Student: The target is the chemotaxis response regulator CheY from Anaerosolibacter.

Target sequence: MENRDVIIVNDSKFETRILKDILFKLGMNPLISDEYMILRDIKHHRPFMVIVNYILEDSTGDRIIEEIKRKAPKTVCILSSSNLLLMKDFSSSPIDQIMKTPITIDKMKEILKGYLPKKNNQCIKCGKIIQDDFNICPYCGTQLKIRA

Starting binder: GLDYEAMDDAEADRELDKFISKEVDKAGDAWKDALSRIANAFKKKAKERGSKEYAKLAEDIERSLRLINN

Co-folded model of the target and the binder:
Amino acid sequence: MENRDVIIVNDSKFETRILKDILFKLGMNPLISDEYMILRDIKHHRPFMVIVNYILEDSTGDRIIEEIKRKAPKTVCILSSSNLLLMKDFSSSPIDQIMKTPITIDKMKEILKGYLPKKNNQCIKCGKIIQDDFNICPYCGTQLKIRA
Amino acid sequence: GLDYEAMDDAEADRELDKFISKEVDKAGDAWKDALSRIANAFKKKAKERGSKEYAKLAEDIERSLRLINN
């Protein structure tokens, strides 16, 4: 499968644990970074997506996303917050989407499906997001298609 | 006995992560109840281990619950 690395930048250990679990259940490879290491970690991992929390220790997530997009303009950058944020308040920022936390598995699935480059579907047995052209789920082995 | 003496912070984290994972599965649109149960699990573990870290995590969750209600 293509790149499924998703980096989480959130100073809340609790929110990070929830996001990590949700992303893993959906077939992503969640990675943990922080506001000080994120640019190095993007260079090393070349992630599909980064989820950056708005409130950080020394900065805000929109400013971190500006730095990320300068280095990796194709990387999908999601701004997350436990507070309601509006895109109109970030109109000059290269934020791809805002996400309110805590997020449900179903809502995270819809976000991921919208940014994945290949046509995708959800495995009927394990729930992971998989490419539409797979006959067998690469995660749980369930047969997905009757051979034509 | 010996089992409680062998339980360390890594085992406690794994147990709590398993509990969080079950609550994520249940949450749907009902994060309020799930967060409340997770906060109570952290509080219980904080008392059992005398852990300021788990107590802080419980407080962070309760703060998030108040934001959801507002």

Tutor: All structures and changes in binding here are computed, and none is confirmed by measurement.

Student: What does the first step, Ala27→Glu + Ser64→His, do?

Tutor: It gives a large predicted gain and becomes the baseline. The starting binder has no reliable placement, but now His64, in helix 3, rests against the target's Phe14 and Glu15 and hydrogen-bonds to Glu15. Its ring offers both packing surface and polar nitrogens. Glu27, in a loop, makes no lasting contact, so histidine is the likelier cause, though neither is tested alone.

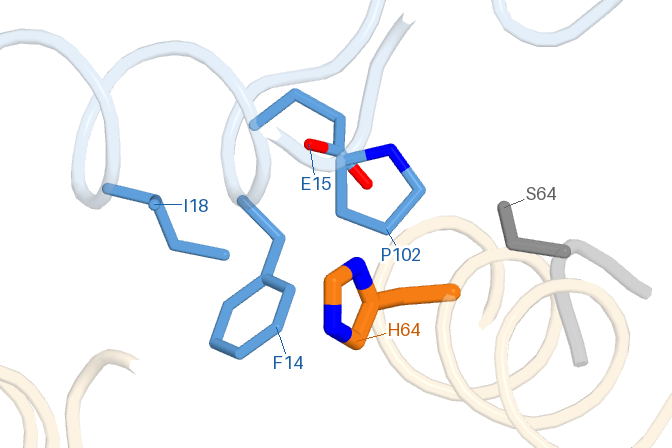
Ser64→His near target Phe14, Glu15, Ile18 and Pro102, with the old side chain gray, the new orange and target residues blue. These views use one predicted model apiece and draw its polar contacts as dashes; only those that persist from model to model count as bonds in the text.

Student: What about Asp17→Gln + Leu57→Phe?

Tutor: The pair underperforms badly in silico. In helix 1, neutral Gln17 cannot keep aspartate's salt bridge to target Arg17. In helix 3, Leu57 lies against target Phe14, whereas the bulkier phenylalanine meets Lys13. New contacts elsewhere apparently fail to compensate.

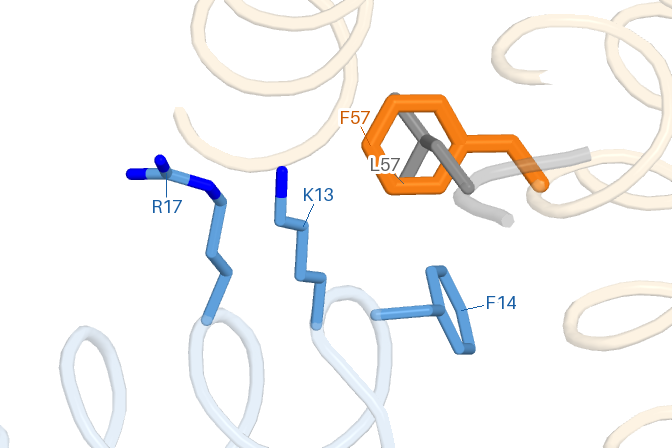
Leu57→Phe with target Lys13, Phe14 and Arg17.

Student: And Leu16→Tyr + Leu57→Gln + Arg63→Gln?

Tutor: A large predicted loss. Tyr16, in helix 1, adds target Phe14 to leucine's contact with Arg17, but polar Gln57 leaves Phe14 and only grazes Lys13. Gln63, in helix 3, brushes target Ser82. The binder shifts, perhaps partly because glutamine is a poor partner for an aromatic ring.

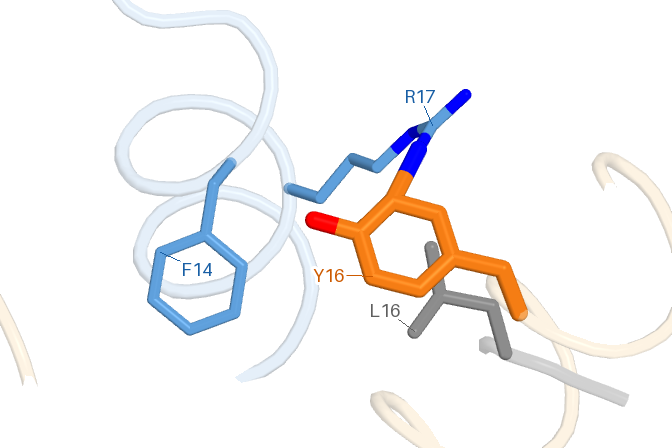
Leu16→Tyr beside target Phe14 and Arg17.

Student: How does Leu16→Tyr + Leu35→Met + Asp60→Glu fare?

Tutor: It is predicted to destabilize the complex greatly, leaving no dependable pose. In the baseline, Leu35 in helix 2 touches target Phe14, while Asp60 in helix 3 sits against Ser12 and hydrogen-bonds to the backbone of Lys13. Glutamate may be too long there, but all three substitutions disturb contacting residues.

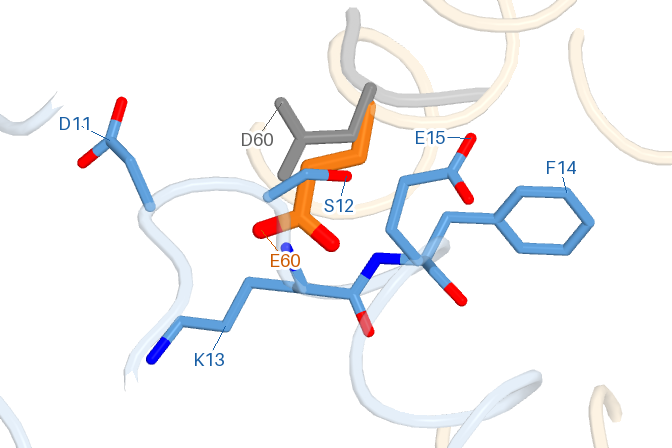
Asp60→Glu overlaid on the earlier pose, with target Asp11, Ser12, Lys13, Phe14 and Glu15.

Student: What happens with Leu57→Phe + Ile61→Phe?

Tutor: This is predicted to be strongly deleterious, and the binder's placement becomes uncertain. Both original side chains pack against target Phe14 from helix 3. Two rigid rings probably crowd a space that suits smaller aliphatic groups.

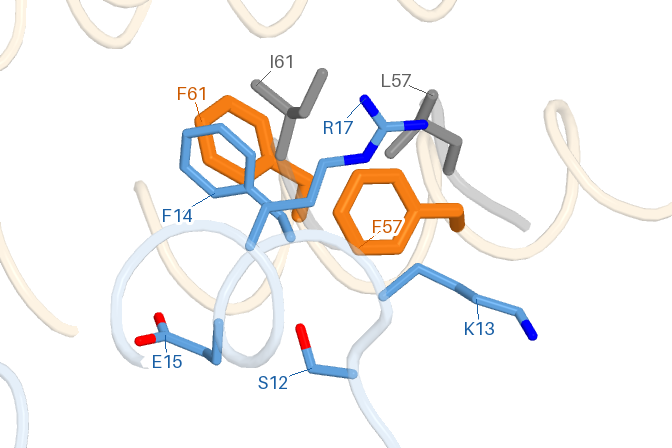
Leu57→Phe + Ile61→Phe overlaid on the earlier pose, with target Ser12, Lys13, Phe14, Glu15 and Arg17.

Student: And Asp25→Glu + Ile61→Thr + Leu67→Ile?

Tutor: Another large predicted loss, with no trustworthy pose. In the baseline, Asp25 in helix 1 touches target Thr104 and hydrogen-bonds to the backbone of Ile105, and Leu67 in helix 3 meets Ser82. Threonine at 61 would offer Phe14 less hydrophobic surface, though the other substitutions may matter too.

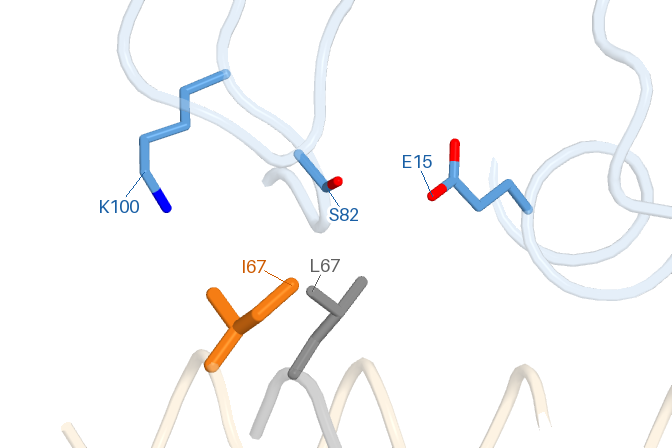
Leu67→Ile with target Glu15, Ser82 and Lys100.

Student: What comes of Asp13→Asn + Lys56→Leu?

Tutor: It underperforms by a wide margin in silico. Position 13, in helix 1, trades its salt bridge with target Arg17 for a hydrogen bond. Leu56, in helix 3, cannot donate lysine's hydrogen bond to the backbone of target Asp11. Binder Leu57 also slips off Phe14, so the disruption seems to spread.

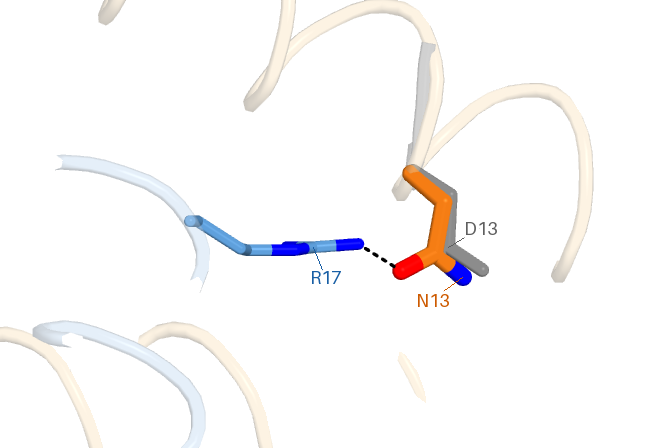
Asp13→Asn beside target Arg17.

Student: How about Asp13→Tyr + Ile20→Arg + His64→Glu?

Tutor: These are predicted to destabilize the complex severely, and no clear pose survives. Ile20, in helix 1, normally nestles among target Phe14, Arg17, Ile18 and Asp21, where arginine would bring charge into a partly hydrophobic patch. Glu64 would face the like-charged target Glu15, and Tyr13 cannot form a salt bridge. Any of these could contribute.

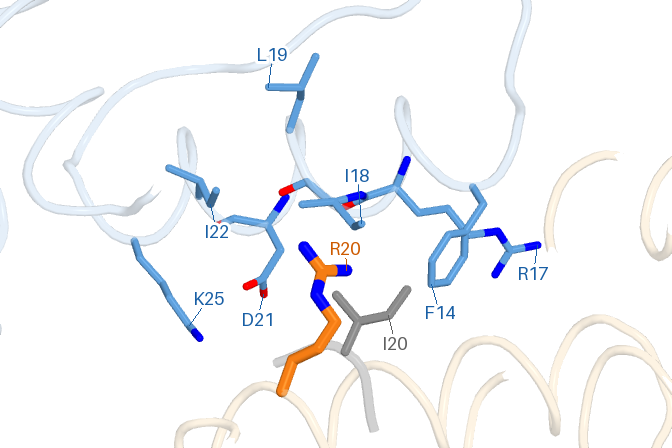
Ile20→Arg overlaid on the earlier pose, with target Phe14, Arg17, Ile18, Leu19, Asp21, Ile22 and Lys25.

Student: What does Ala12→Leu + Lys18→Ile do?

Tutor: It outperforms the baseline in silico and replaces it. Neither helix 1 position holds a contact with the target, before or after. Binder Leu16 gains packing against Phe14, and Ser21 loses a hydrogen bond to target Asp21. The effect may be indirect, as the contacts don't really explain it.

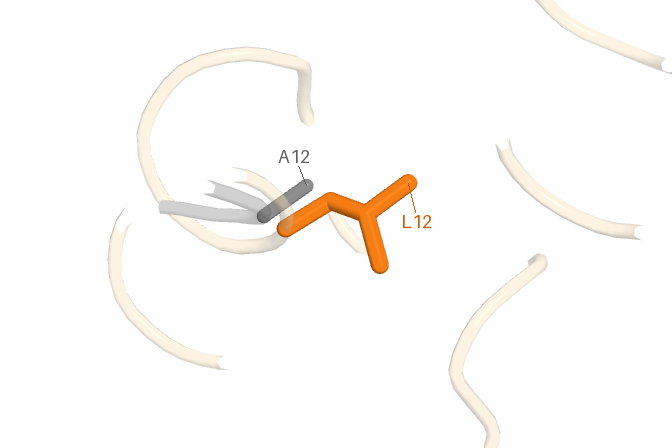
Ala12→Leu, with no target residue close enough to draw.

Student: And Glu23→Met + Ala58→Gly + Asn69→Ser?

Tutor: A predicted loss. Unlike glutamate, Met23 in helix 1 packs against target Phe14 and Ile18, and binder Val24 reaches Ile22 and Ile105. Positions 58 and 69, in helix 3, stay clear of the target. Glycine may weaken that helix, but the added contacts don't account for the result.

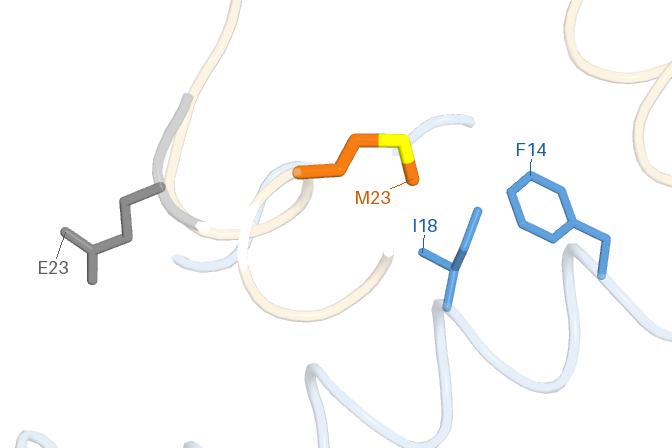
Glu23→Met with target Phe14 and Ile18, the old binder overlaid on the new pose.

Student: What about Ile20→Ala + Asp60→Asn + Arg63→Glu?

Tutor: The prediction is strongly deleterious. Little Ala20 loses target Phe14 and only skims Arg17, Ile18 and Asp21. Asn60 still touches Ser12 but drops the bond to the Lys13 backbone. Glu63 gives up the salt bridge that arginine makes with target Asp11 in this baseline. Packing and polar contacts suffer together.

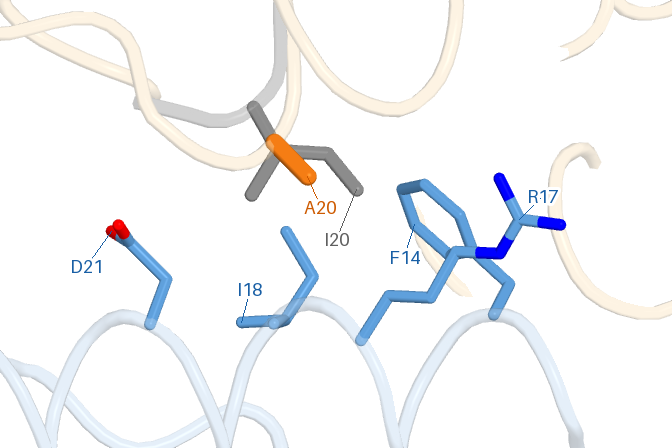
Ile20→Ala with target Phe14, Arg17, Ile18 and Asp21.

Student: How does Leu2→Pro + Glu23→Met turn out?

Tutor: It underperforms in silico. Position 2, in the opening loop, stays off the target. Met23 reaches target Ile18 and Val24 again gains packing, but binder His64 no longer rests against Glu15. That trade may be unfavorable in this setting.

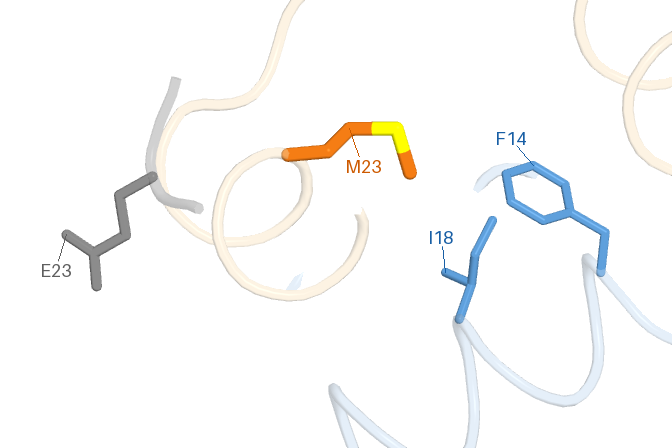
Glu23→Met near target Phe14 and Ile18, the old binder overlaid on the new pose.

Student: And Leu2→Pro + Arg49→Gln?

Tutor: This is predicted to be neutral, so the baseline stays. Neither the loop position nor position 49, in helix 2, engages the target in either form, which fits the result.

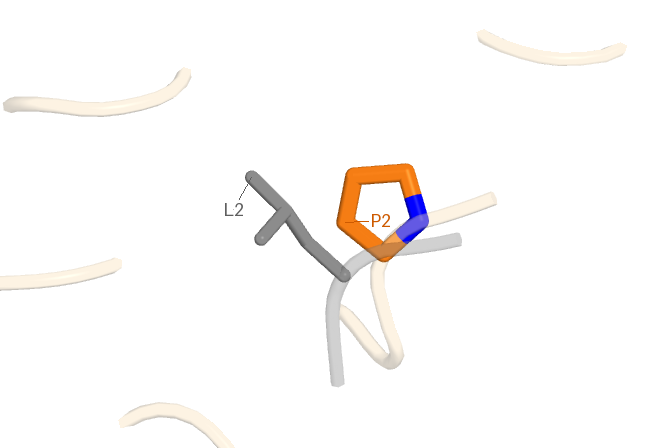
Leu2→Pro, with no target residue near enough to show.

Student: What follows from Lys56→Asp + Asp60→Arg?

Tutor: It is predicted to destabilize the complex. Arg60 forms a salt bridge with target Asp11 and still touches Ser12, but both positions lose their hydrogen bonds to the target's backbone. Binder Lys26 also ends up near the like-charged target Lys25. The new charge pair apparently does not repay these costs.

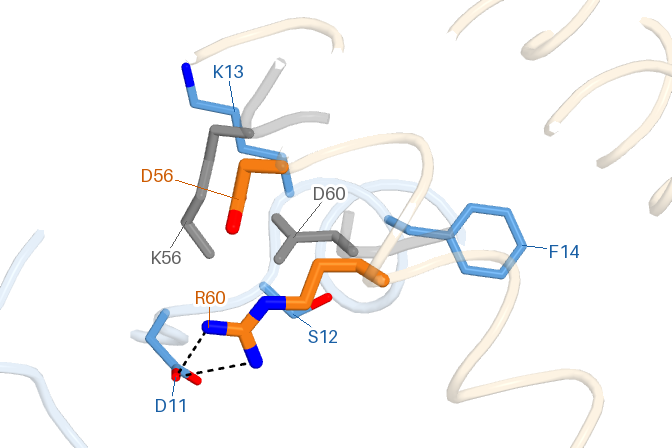
Lys56→Asp + Asp60→Arg with target Asp11, Ser12, Lys13 and Phe14.

Student: What about Leu2→Pro + Ile68→Val?

Tutor: There is essentially no predicted change, and the baseline stands. Pro2 stays away from the target. Ile68, late in helix 3, only grazes target Pro102, so the shorter valine probably gives up little by losing that touch.

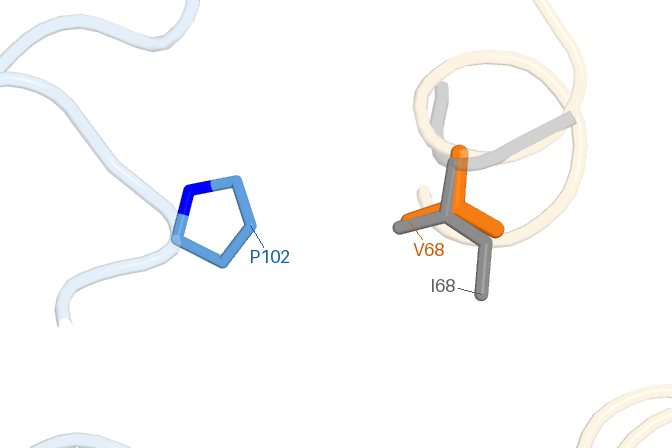
Ile68→Val beside target Pro102.

Student: And Asp13→Glu + Lys47→Glu + Leu67→Met?

Tutor: These are predicted to be neutral and are not kept. Met67 lies against target Ser82 as leucine does, and position 47 in helix 2 makes no contact. Glu13 keeps its charge but has only a glancing contact with target Arg17, suggesting that this salt bridge is not essential.

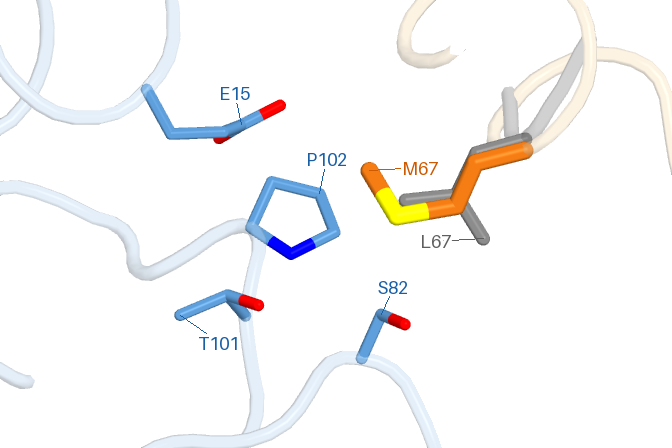
Leu67→Met with target Glu15, Ser82, Thr101 and Pro102.

Student: What does Asp8→Pro + Phe19→Val + Glu23→Met do?

Tutor: The set is predicted to be beneficial and becomes the baseline. Met23 packs against target Ile18, binder Val24 gains Asp21 and Ile22, and Ser21 hydrogen-bonds to Lys25, while binder Lys56 and Asp60 lose their bonds to the target's backbone. Position 8, in a loop, and position 19, in helix 1, make no steady contact before or after. Met23 also appears in two predicted losses, so the credit belongs to the combination.

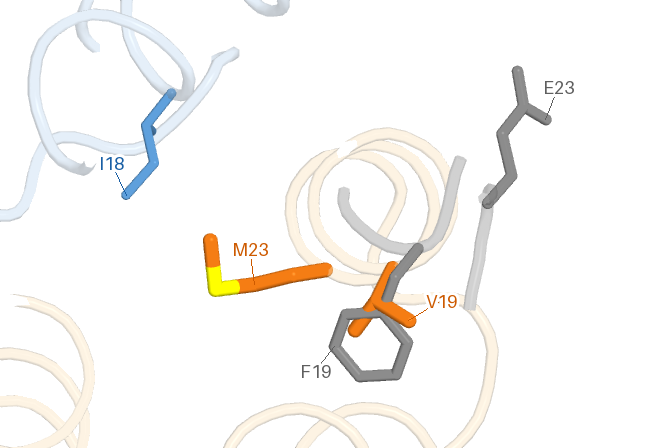
Phe19→Val + Glu23→Met with target Ile18, the old binder overlaid on the new pose.

Student: Which design is best overall?

Tutor: This one, which far outperforms the start in silico and has a confidently modelled interface. It carries Asp8→Pro + Ala12→Leu + Lys18→Ile + Phe19→Val + Glu23→Met + Ala27→Glu + Ser64→His.

Final binder: GLDYEAMPDAELDRELDIVISKMVDKEGDAWKDALSRIANAFKKKAKERGSKEYAKLAEDIERHLRLINN

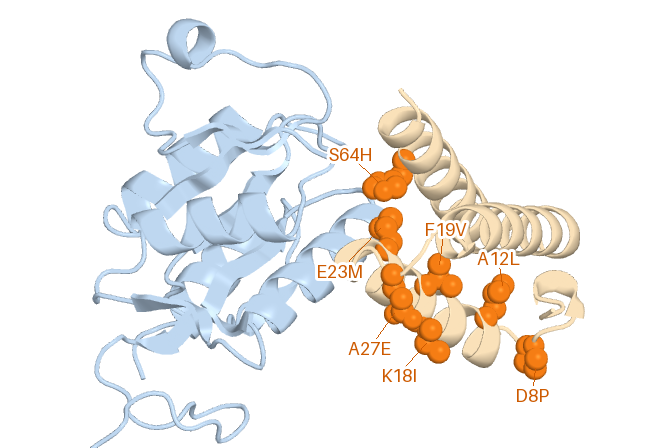
The final complex, with the target pale blue, the binder pale orange and side chains differing from the start as orange spheres.

Student: So what does this target want from a binder?

Tutor: The predictions favor a snug hydrophobic surround for target Phe14, supplied by binder Leu16, Ile20, Leu35, Leu57 and Ile61. Val24 and, in the right setting, Met23 extend it toward target Ile18, Ile22 and Ile105, while Leu67 and Ile68 cover Pro102. Histidine suits position 64, packing against Phe14 and hydrogen-bonding to Glu15.

Around that core, they favor acids facing the target's basic residues: binder Asp13 and Asp17 with Arg17, Asp25 with Lys25, and Glu53 with Lys13. The short Asp60 suits target Ser12.

They disfavor aromatic or polar replacements at 57 and 61, tyrosine at 16, a tiny or charged residue at 20, and replacing Asp60. These warnings all come from combined substitutions, so each is an inference.